The target was a bacterial protein containing a cupin type-2 domain. The site on it was a patch of strands and loops, with a short stretch of helix, where nonpolar side chains lay among charged ones. The binder was a nanobody of 124 residues.

Target sequence: MNVIRLKDAPTYHPPGHVDMRCLRVQGKEAGPSDGLVMNLCHLLPGGSTGMDASPVEKMYLVLEGRVTISNGETEVELDRWDSVRIAAHEPRLVENRTNVPATVLLAMPDPARPAPS

Starting nanobody: AVQLQASGGGFVQPGGSLRLSCAASGFTVSSSSMGWFRQAPGKEREFVSYIFGYDDSLYYADSVKGRFTISRDNSKNTVYLQMNSLRAEDTATYYCAKRKDDLYNPGGEESYYWGQGTQVTVSS

Structure prediction before any mutation:
Amino acid sequence: MNVIRLKDAPTYHPPGHVDMRCLRVQGKEAGPSDGLVMNLCHLLPGGSTGMDASPVEKMYLVLEGRVTISNGETEVELDRWDSVRIAAHEPRLVENRTNVPATVLLAMPDPARPAPS
Amino acid sequence: AVQLQASGGGFVQPGGSLRLSCAASGFTVSSSSMGWFRQAPGKEREFVSYIFGYDDSLYYADSVKGRFTISRDNSKNTVYLQMNSLRAEDTATYYCAKRKDDLYNPGGEESYYWGQGTQVTVSS
Repeated sequence: MNVIRLKDAPTYHPPGHVDMRCLRVQGKEAGPSDGLVMNLCHLLPGGSTGMDASPVEKMYLVLEGRVTISNGETEVELDRWDSVRIAAHEPRLVENRTNVPATVLLAMPDPARPAPS
Repeated sequence: AVQLQASGGGFVQPGGSLRLSCAASGFTVSSSSMGWFRQAPGKEREFVSYIFGYDDSLYYADSVKGRFTISRDNSKNTVYLQMNSLRAEDTATYYCAKRKDDLYNPGGEESYYWGQGTQVTVSS
């Protein structure tokens, strides 16, 4: 069992992210895992991941505020407790277009861990 | 009932300082997401500073970084905004706000309780 108190969670800095603060909650810098990574991101007004794609599936859950999520073809607004799954290699943009802060949880596989065969 | 009482505004010269207070009732500030926002005449309300209730992270708009400090005093159930090195551009009505805790609140400004504003005027 590995416990991370949110105030002690390591910060990480993904490339292309603007006006966001991202915390590793479990996995990677935050401790051991067999293949899961859980992150929490605060988005200031205008905060954005930029449009990019990942080699792994991602799932976002809105914890506070409202975010817009796009894959370049479809665009949706998500409110508190709404969630979205982004496929591996699918482009994604997560953006706070409101004038108040937002918070999302991100769950994903660890790209550095080999999948079981 | 949730109530927010903002105070501490006034007239100040450029380079001066003011401390705004937001006294809260009907909830505990220690675990709440709260912030300061401002609105100049003819402009939209803009973000100034914020405390996230989840982790006590502090955030500032780029225009106020290094000059303003948000804090809270849990014993007085009060949130503060210390404003230093004030500029004419900081002239606005300042509002404190508290994030609603309801499970199905929509995002945006409608998900906040808003206090009455306090006027800050920076002029020589």

Every structure and outcome here was computed, and none has been confirmed by experiment. Residues are numbered sequentially along each chain, without an antibody numbering scheme.

At the start, the nanobody's framework residues Phe37 and Phe47 rested on a nonpolar patch formed by target Leu44, Pro45, Val100 and Pro101. Its second binding loop, CDR2, covered target His42, while CDR3 reached target Asp79, Arg80 and Trp81. All three binding loops met at target Glu64. Each design was made from the running best and compared with it, beginning with this sequence.

The first design changed binder Tyr54 to Phe and Leu103 to Phe. Tyr54, in CDR2, lay against target Glu64 and Thr103, while Leu103, in CDR3, leaned on target Trp81 and shared a backbone hydrogen bond with it. The prediction for this pair was essentially no change in binding, and the start remained the running best. Phe54 kept only the Thr103 contact, and Phe103 only the backbone bond. The lost packing may have been worth little, although effects in a pair can cancel.

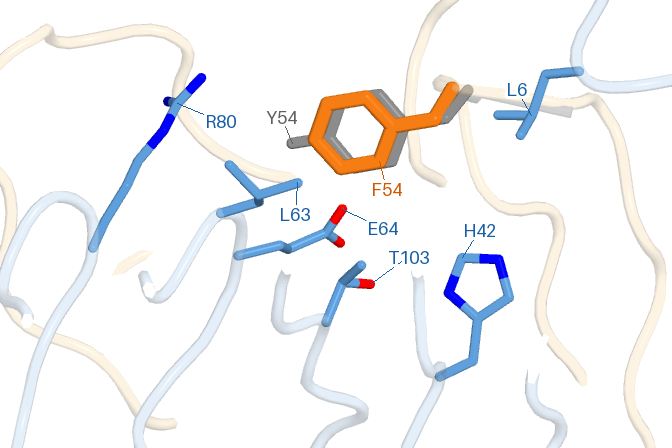
Binder Tyr54 to Phe, with the old side chain in gray, the new one in orange, and target residues including Glu64 and Thr103 in blue. Here and below, any dashes link polar atoms that lie close in one sampled model; the text goes by what most predictions agree on, which may be fewer bonds.

The next design changed only binder Leu103 to Trp, putting a large double ring where leucine had touched target Trp81. Modelled binding held about steady, and the substitution was not kept. Trp103 made both the backbone bond and the packing contact. A backbone bond does not require a particular side chain, which may explain why this position accepted such different sizes.

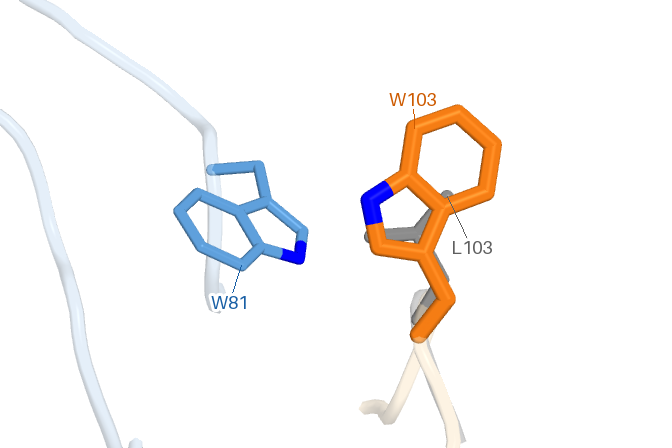
Binder Leu103 to Trp, beside target Trp81.

Binder Phe52 to Val came together with Asp101 to Gly. The ring of Phe52, in CDR2, sat against target His42, Glu64 and Pro101, whereas Asp101, in CDR3, only grazed target Arg80. Once both were introduced, the predicted interaction weakened sharply, and the pair was dropped. The nanobody could not be placed reliably, so there were no new contacts to read. Valine may have been too small to replace the ring, or glycine may have loosened CDR3; this design could not separate the two.

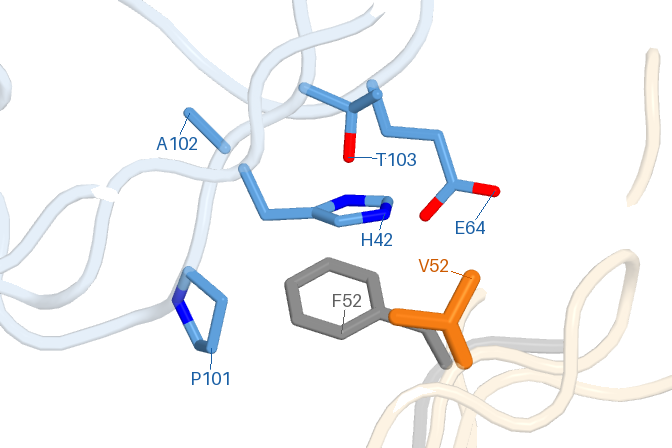
Binder Phe52 to Val, among target residues including His42, Glu64 and Pro101.

Binder Phe52 to Ile was then made alone, replacing the same ring over target His42, Glu64 and Pro101. This variant was predicted to be a worse binder than the running best, so Phe52 stayed. Its position on the target was again uncertain. Since isoleucine is also hydrophobic, the result suggested that shape mattered: a flat ring can spread across histidine and proline in a way that a branched chain cannot.

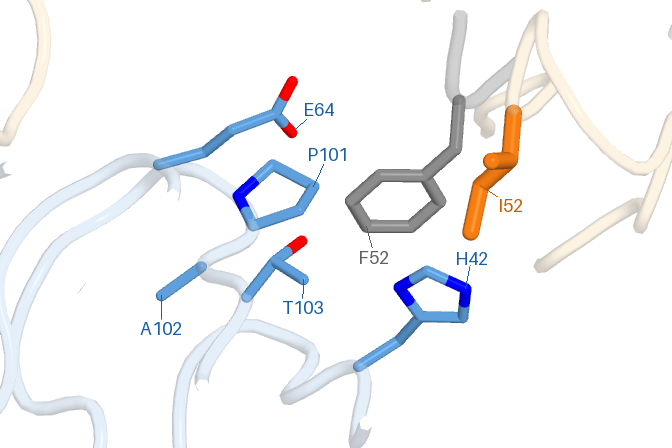
Binder Phe52 to Ile, with target His42, Glu64, Pro101, Ala102 and Thr103.

In CDR3, binder Pro106 to Ser altered a residue that only brushed target Arg66 and Asp79. The computed verdict was little effect on binding, and the running best stood. Serine remained just as marginal to those two residues. Proline restricts the backbone, but that stiffness did not appear necessary here.

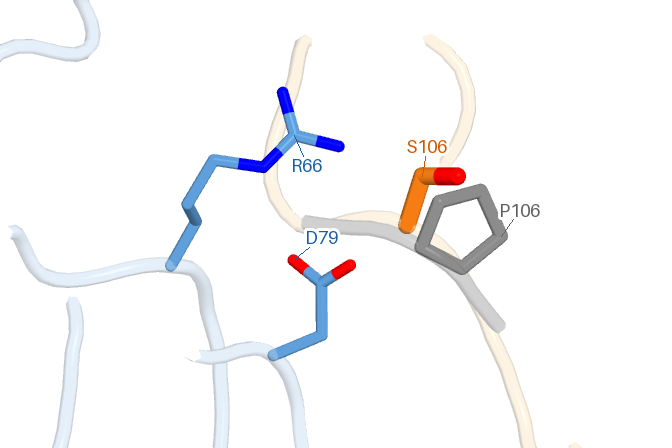
Binder Pro106 to Ser, near target Arg66 and Asp79.

In CDR1, binder Ser33 to Asp replaced a residue that hydrogen-bonded to target Glu64. Binding stayed roughly level in the model, and the substitution was not carried forward. Asp33 found no consistent partner, as might be expected of one carboxylate near another. Elsewhere, binder Tyr54 gained packing against target Leu6 and Leu23 and a hydrogen bond to target His42. Binder Tyr50 lost its bond to Glu64, and binder Phe52 and Asp55 came away from target Pro101 and Leu6, respectively. These gains and losses may have balanced, so an unchanged outcome need not mean an unchanged interface.

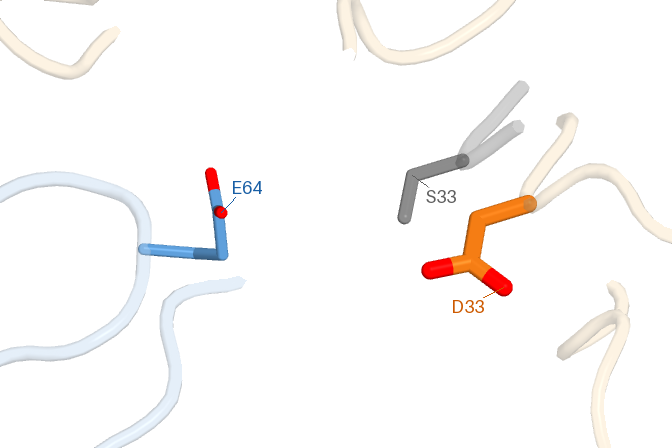
Binder Ser33 to Asp, beside target Glu64.

Binder Ser33 to Ala and Arg99 to Ser altered two partners of target Glu64 at once. Ser33 supplied its hydrogen bond, while Arg99, in CDR3, lay along the glutamate and formed a salt bridge with it, though close to the like charge of target Arg80. With both in place, the modelled interaction weakened, and neither was kept. No dependable bound arrangement emerged. Reduced contact around Glu64 was a plausible cause, but neither substitution could be blamed individually.

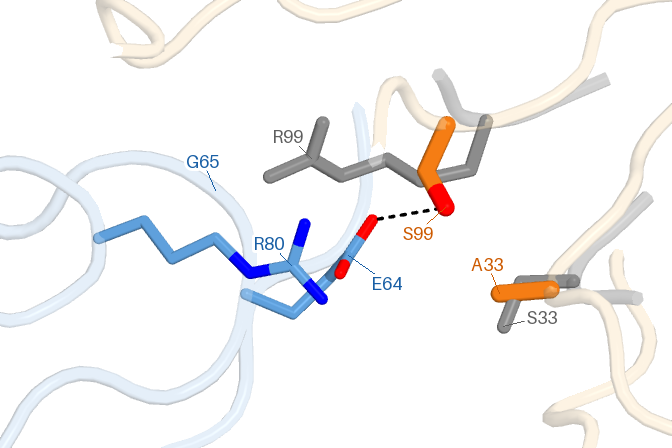
Binder Arg99 to Ser and Ser33 to Ala, with target Glu64, Gly65 and Arg80.

Another design combined binder Tyr54 to Ile with Arg99 to Glu. Tyr54 had rested on target Glu64 and Thr103, and Arg99 had been paired with Glu64 near target Arg80. This variant was predicted to be a far better binder than the running best and took its place, carrying both substitutions forward.

Ile54 now touched target Leu6, a natural match of two aliphatic side chains. Glu99 formed a salt bridge with Arg80 while still lying against Glu64, so one attraction and one repulsion had been exchanged for another of each. Binder Phe37 also gained contact with target Pro101. Meanwhile, binder Asp102 and Leu103 lost their backbone bonds to target Arg80 and Trp81, and binder Glu110 lost its salt bridge to target Arg66. Either the new nonpolar packing or the new charge pairing might have outweighed those losses.

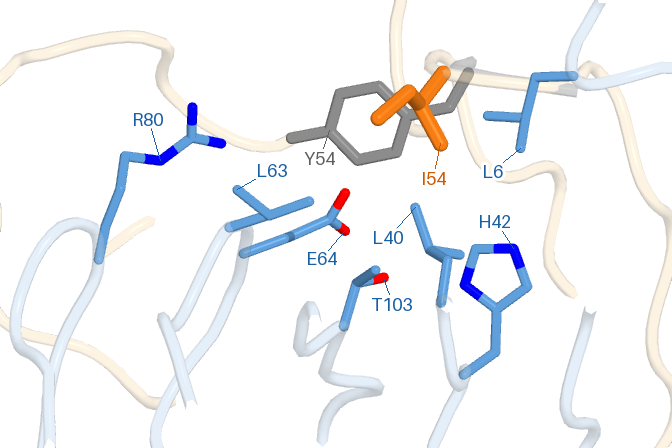
Binder Tyr54 to Ile, among target residues including Leu6, His42, Glu64 and Thr103.

On this background, binder Ser57 to Arg was paired with Pro106 to Glu. Ser57, in CDR2, hydrogen-bonded to target His42 in the running best, and Pro106 still skimmed target Arg66 and Asp79. The prediction was greatly reduced binding, and both were discarded. The complex was too uncertain to interpret. A bulky arginine may have crowded His42, or the glutamate may have been repelled by Asp79.

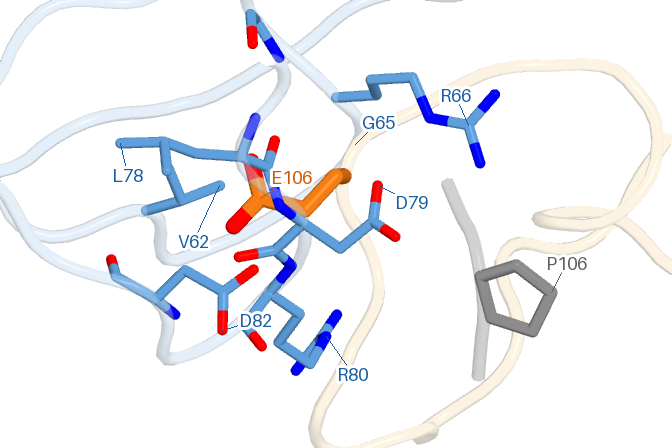
Binder Pro106 to Glu, laid onto the earlier design's pose, near target Arg66, Asp79 and Arg80.

Binder Phe52 to Ile then returned alongside Tyr112 to Leu. Phe52 still covered target His42, Glu64 and Pro101, and Tyr112, in CDR3, lay on target Val100. Modelled binding dropped, leaving the running best unchanged. Leu112 kept the Val100 contact, but Ile52 reached only His42. Binder Lys100 gained a backbone bond to target Arg80, while binder Phe37, Ser57 and Trp114 lost their contacts with target Pro101, His42 and Val100, respectively. The smaller footprint of Ile52 fitted the earlier result for that substitution alone.

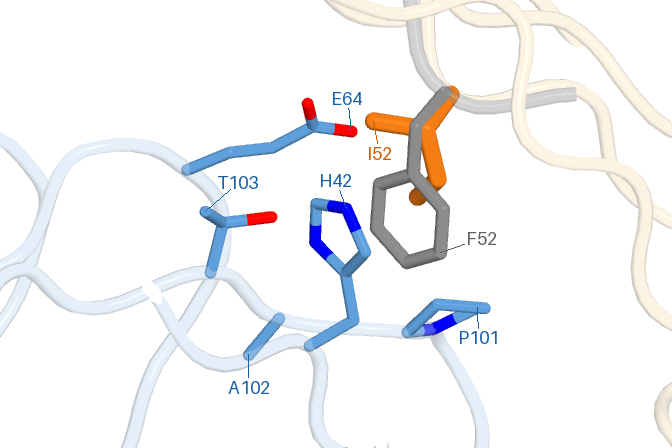
Binder Phe52 to Ile, facing target residues including His42, Glu64 and Pro101.

Binder Tyr112 to Leu was next made by itself, at the position resting on target Val100. Once it was introduced, the predicted interaction strengthened, and this design became the running best. Leu112 stayed against Val100, and binder Phe52 extended its contacts to target Ala102, although binder Trp114 left Val100. The smaller side chain may have let the surfaces settle together more closely. This result also pointed to Ile52 as the harmful member of the preceding pair, where it had masked a useful substitution.

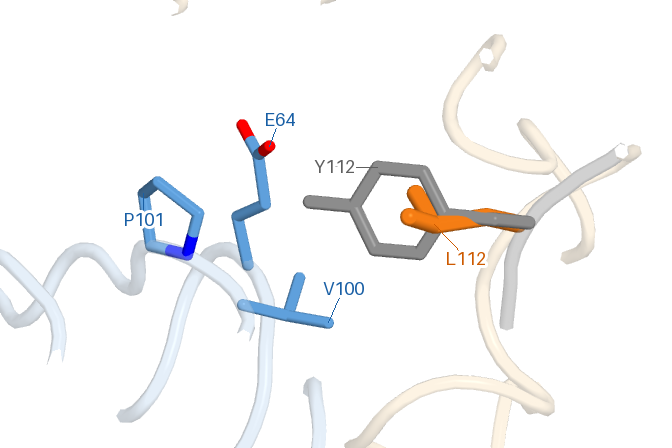
Binder Tyr112 to Leu, with target Glu64, Val100 and Pro101.

Binder Glu99 to Arg restored the starting residue where glutamate had bridged to target Arg80 and lain against target Glu64. This variant was computed to be about as good a binder as the running best, so Glu99 stayed. Arg99 lay along Glu64, recovered that salt bridge and hydrogen-bonded to the backbone of target Pro101. With both an acid and a base nearby, either charge could apparently find a partner. That made Ile54 the likelier source of the earlier large gain, although it was never tested alone.

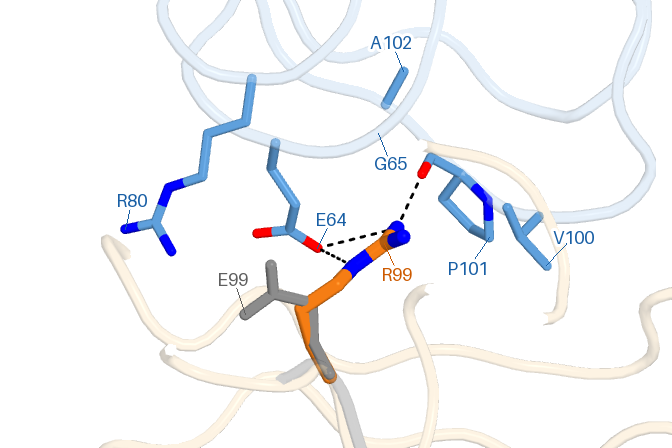
Binder Glu99 to Arg, among target residues including Glu64, Arg80 and Pro101.

Binder Ser33 to Gly removed the side chain from the CDR1 residue that bonded to target Glu64. The computed verdict was much weaker binding, and serine was retained. Gly33 made no lasting contact, and binder Phe52 lost touch with target Ala102. The missing hydrogen bond did not fully explain this, because aspartate had lost it at little cost in the starting background. Glycine may also have left a gap or made the backbone too flexible.

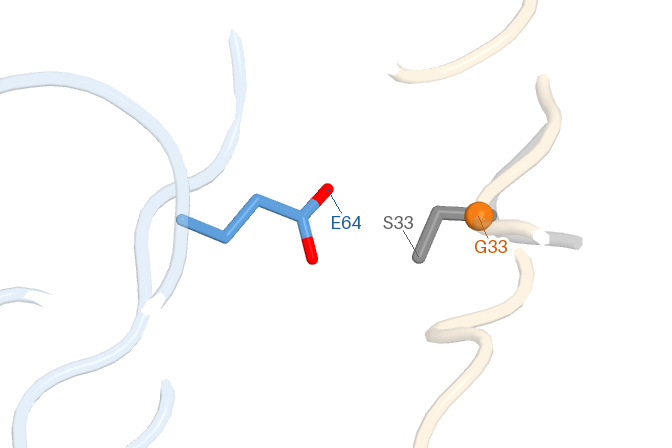
Binder Ser33 to Gly, beside target Glu64.

Binder Leu103 to Trp was tried again, now in a running best where leucine made the backbone bond to target Trp81 without packing against it. Predicted binding held about steady, and leucine remained. Trp103 preserved the bond and added packing on Trp81. As before, side-chain contact at this spot seemed to count for little.

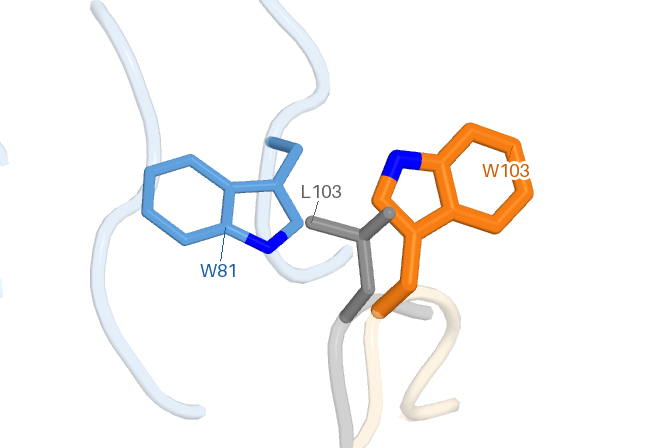
Binder Leu103 to Trp, with target Trp81.

Binder Tyr59 to Lys replaced a CDR2 ring that lay across target Arg21, His42 and Leu44. With lysine introduced, the modelled interaction weakened greatly, and the substitution was not kept. The nanobody had no trustworthy placement on the target. Lysine probably lacked the breadth to cover those residues, and it may have brought a positive charge too near Arg21.

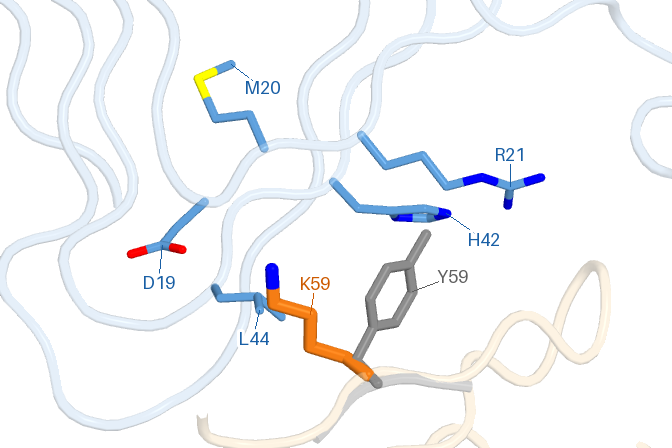
Binder Tyr59 to Lys, laid onto the earlier design's pose, near target Arg21, His42 and Leu44.

The best design overall carried Tyr54 to Ile, Arg99 to Glu and Tyr112 to Leu. It was predicted to bind far better than the start, with moderate confidence in the modelled interface.

Final nanobody: AVQLQASGGGFVQPGGSLRLSCAASGFTVSSSSMGWFRQAPGKEREFVSYIFGIDDSLYYADSVKGRFTISRDNSKNTVYLQMNSLRAEDTATYYCAKEKDDLYNPGGEESLYWGQGTQVTVSS

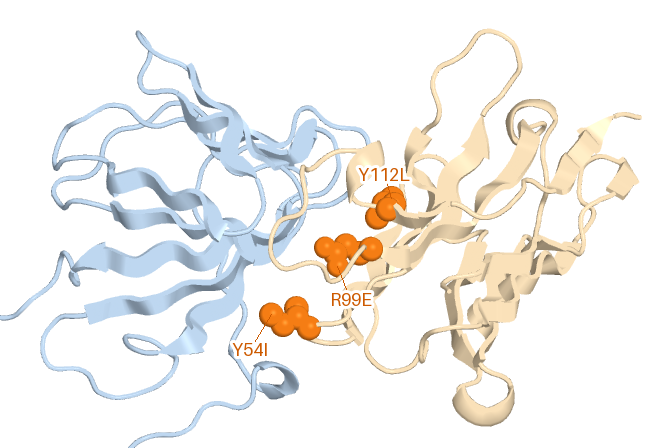
The whole final complex, with the target in pale blue, the binder in pale orange, and the side chains that differ from the start as orange spheres.

Against this target, the predictions favored aromatic rings at binder positions 52 and 59, covering target His42 and its neighbours, and aliphatic side chains at 54 and 112, facing target Leu6 and Val100. The evidence was direct for Leu112 and indirect for Ile54. They also favored keeping binder Ser33 beside target Glu64, and accepted a long side chain of either charge at binder position 99. Framework Phe37 and Phe47 covered the nonpolar patch in both the starting and final designs but were never varied. Larger side chains at binder position 103 and serine at 106 offered no predicted gain. The substitutions to avoid were a branched aliphatic residue at 52, glycine at 33 and lysine at 59, along with two pairs whose members were never separated: Arg57 with Glu106, and Ala33 with Ser99.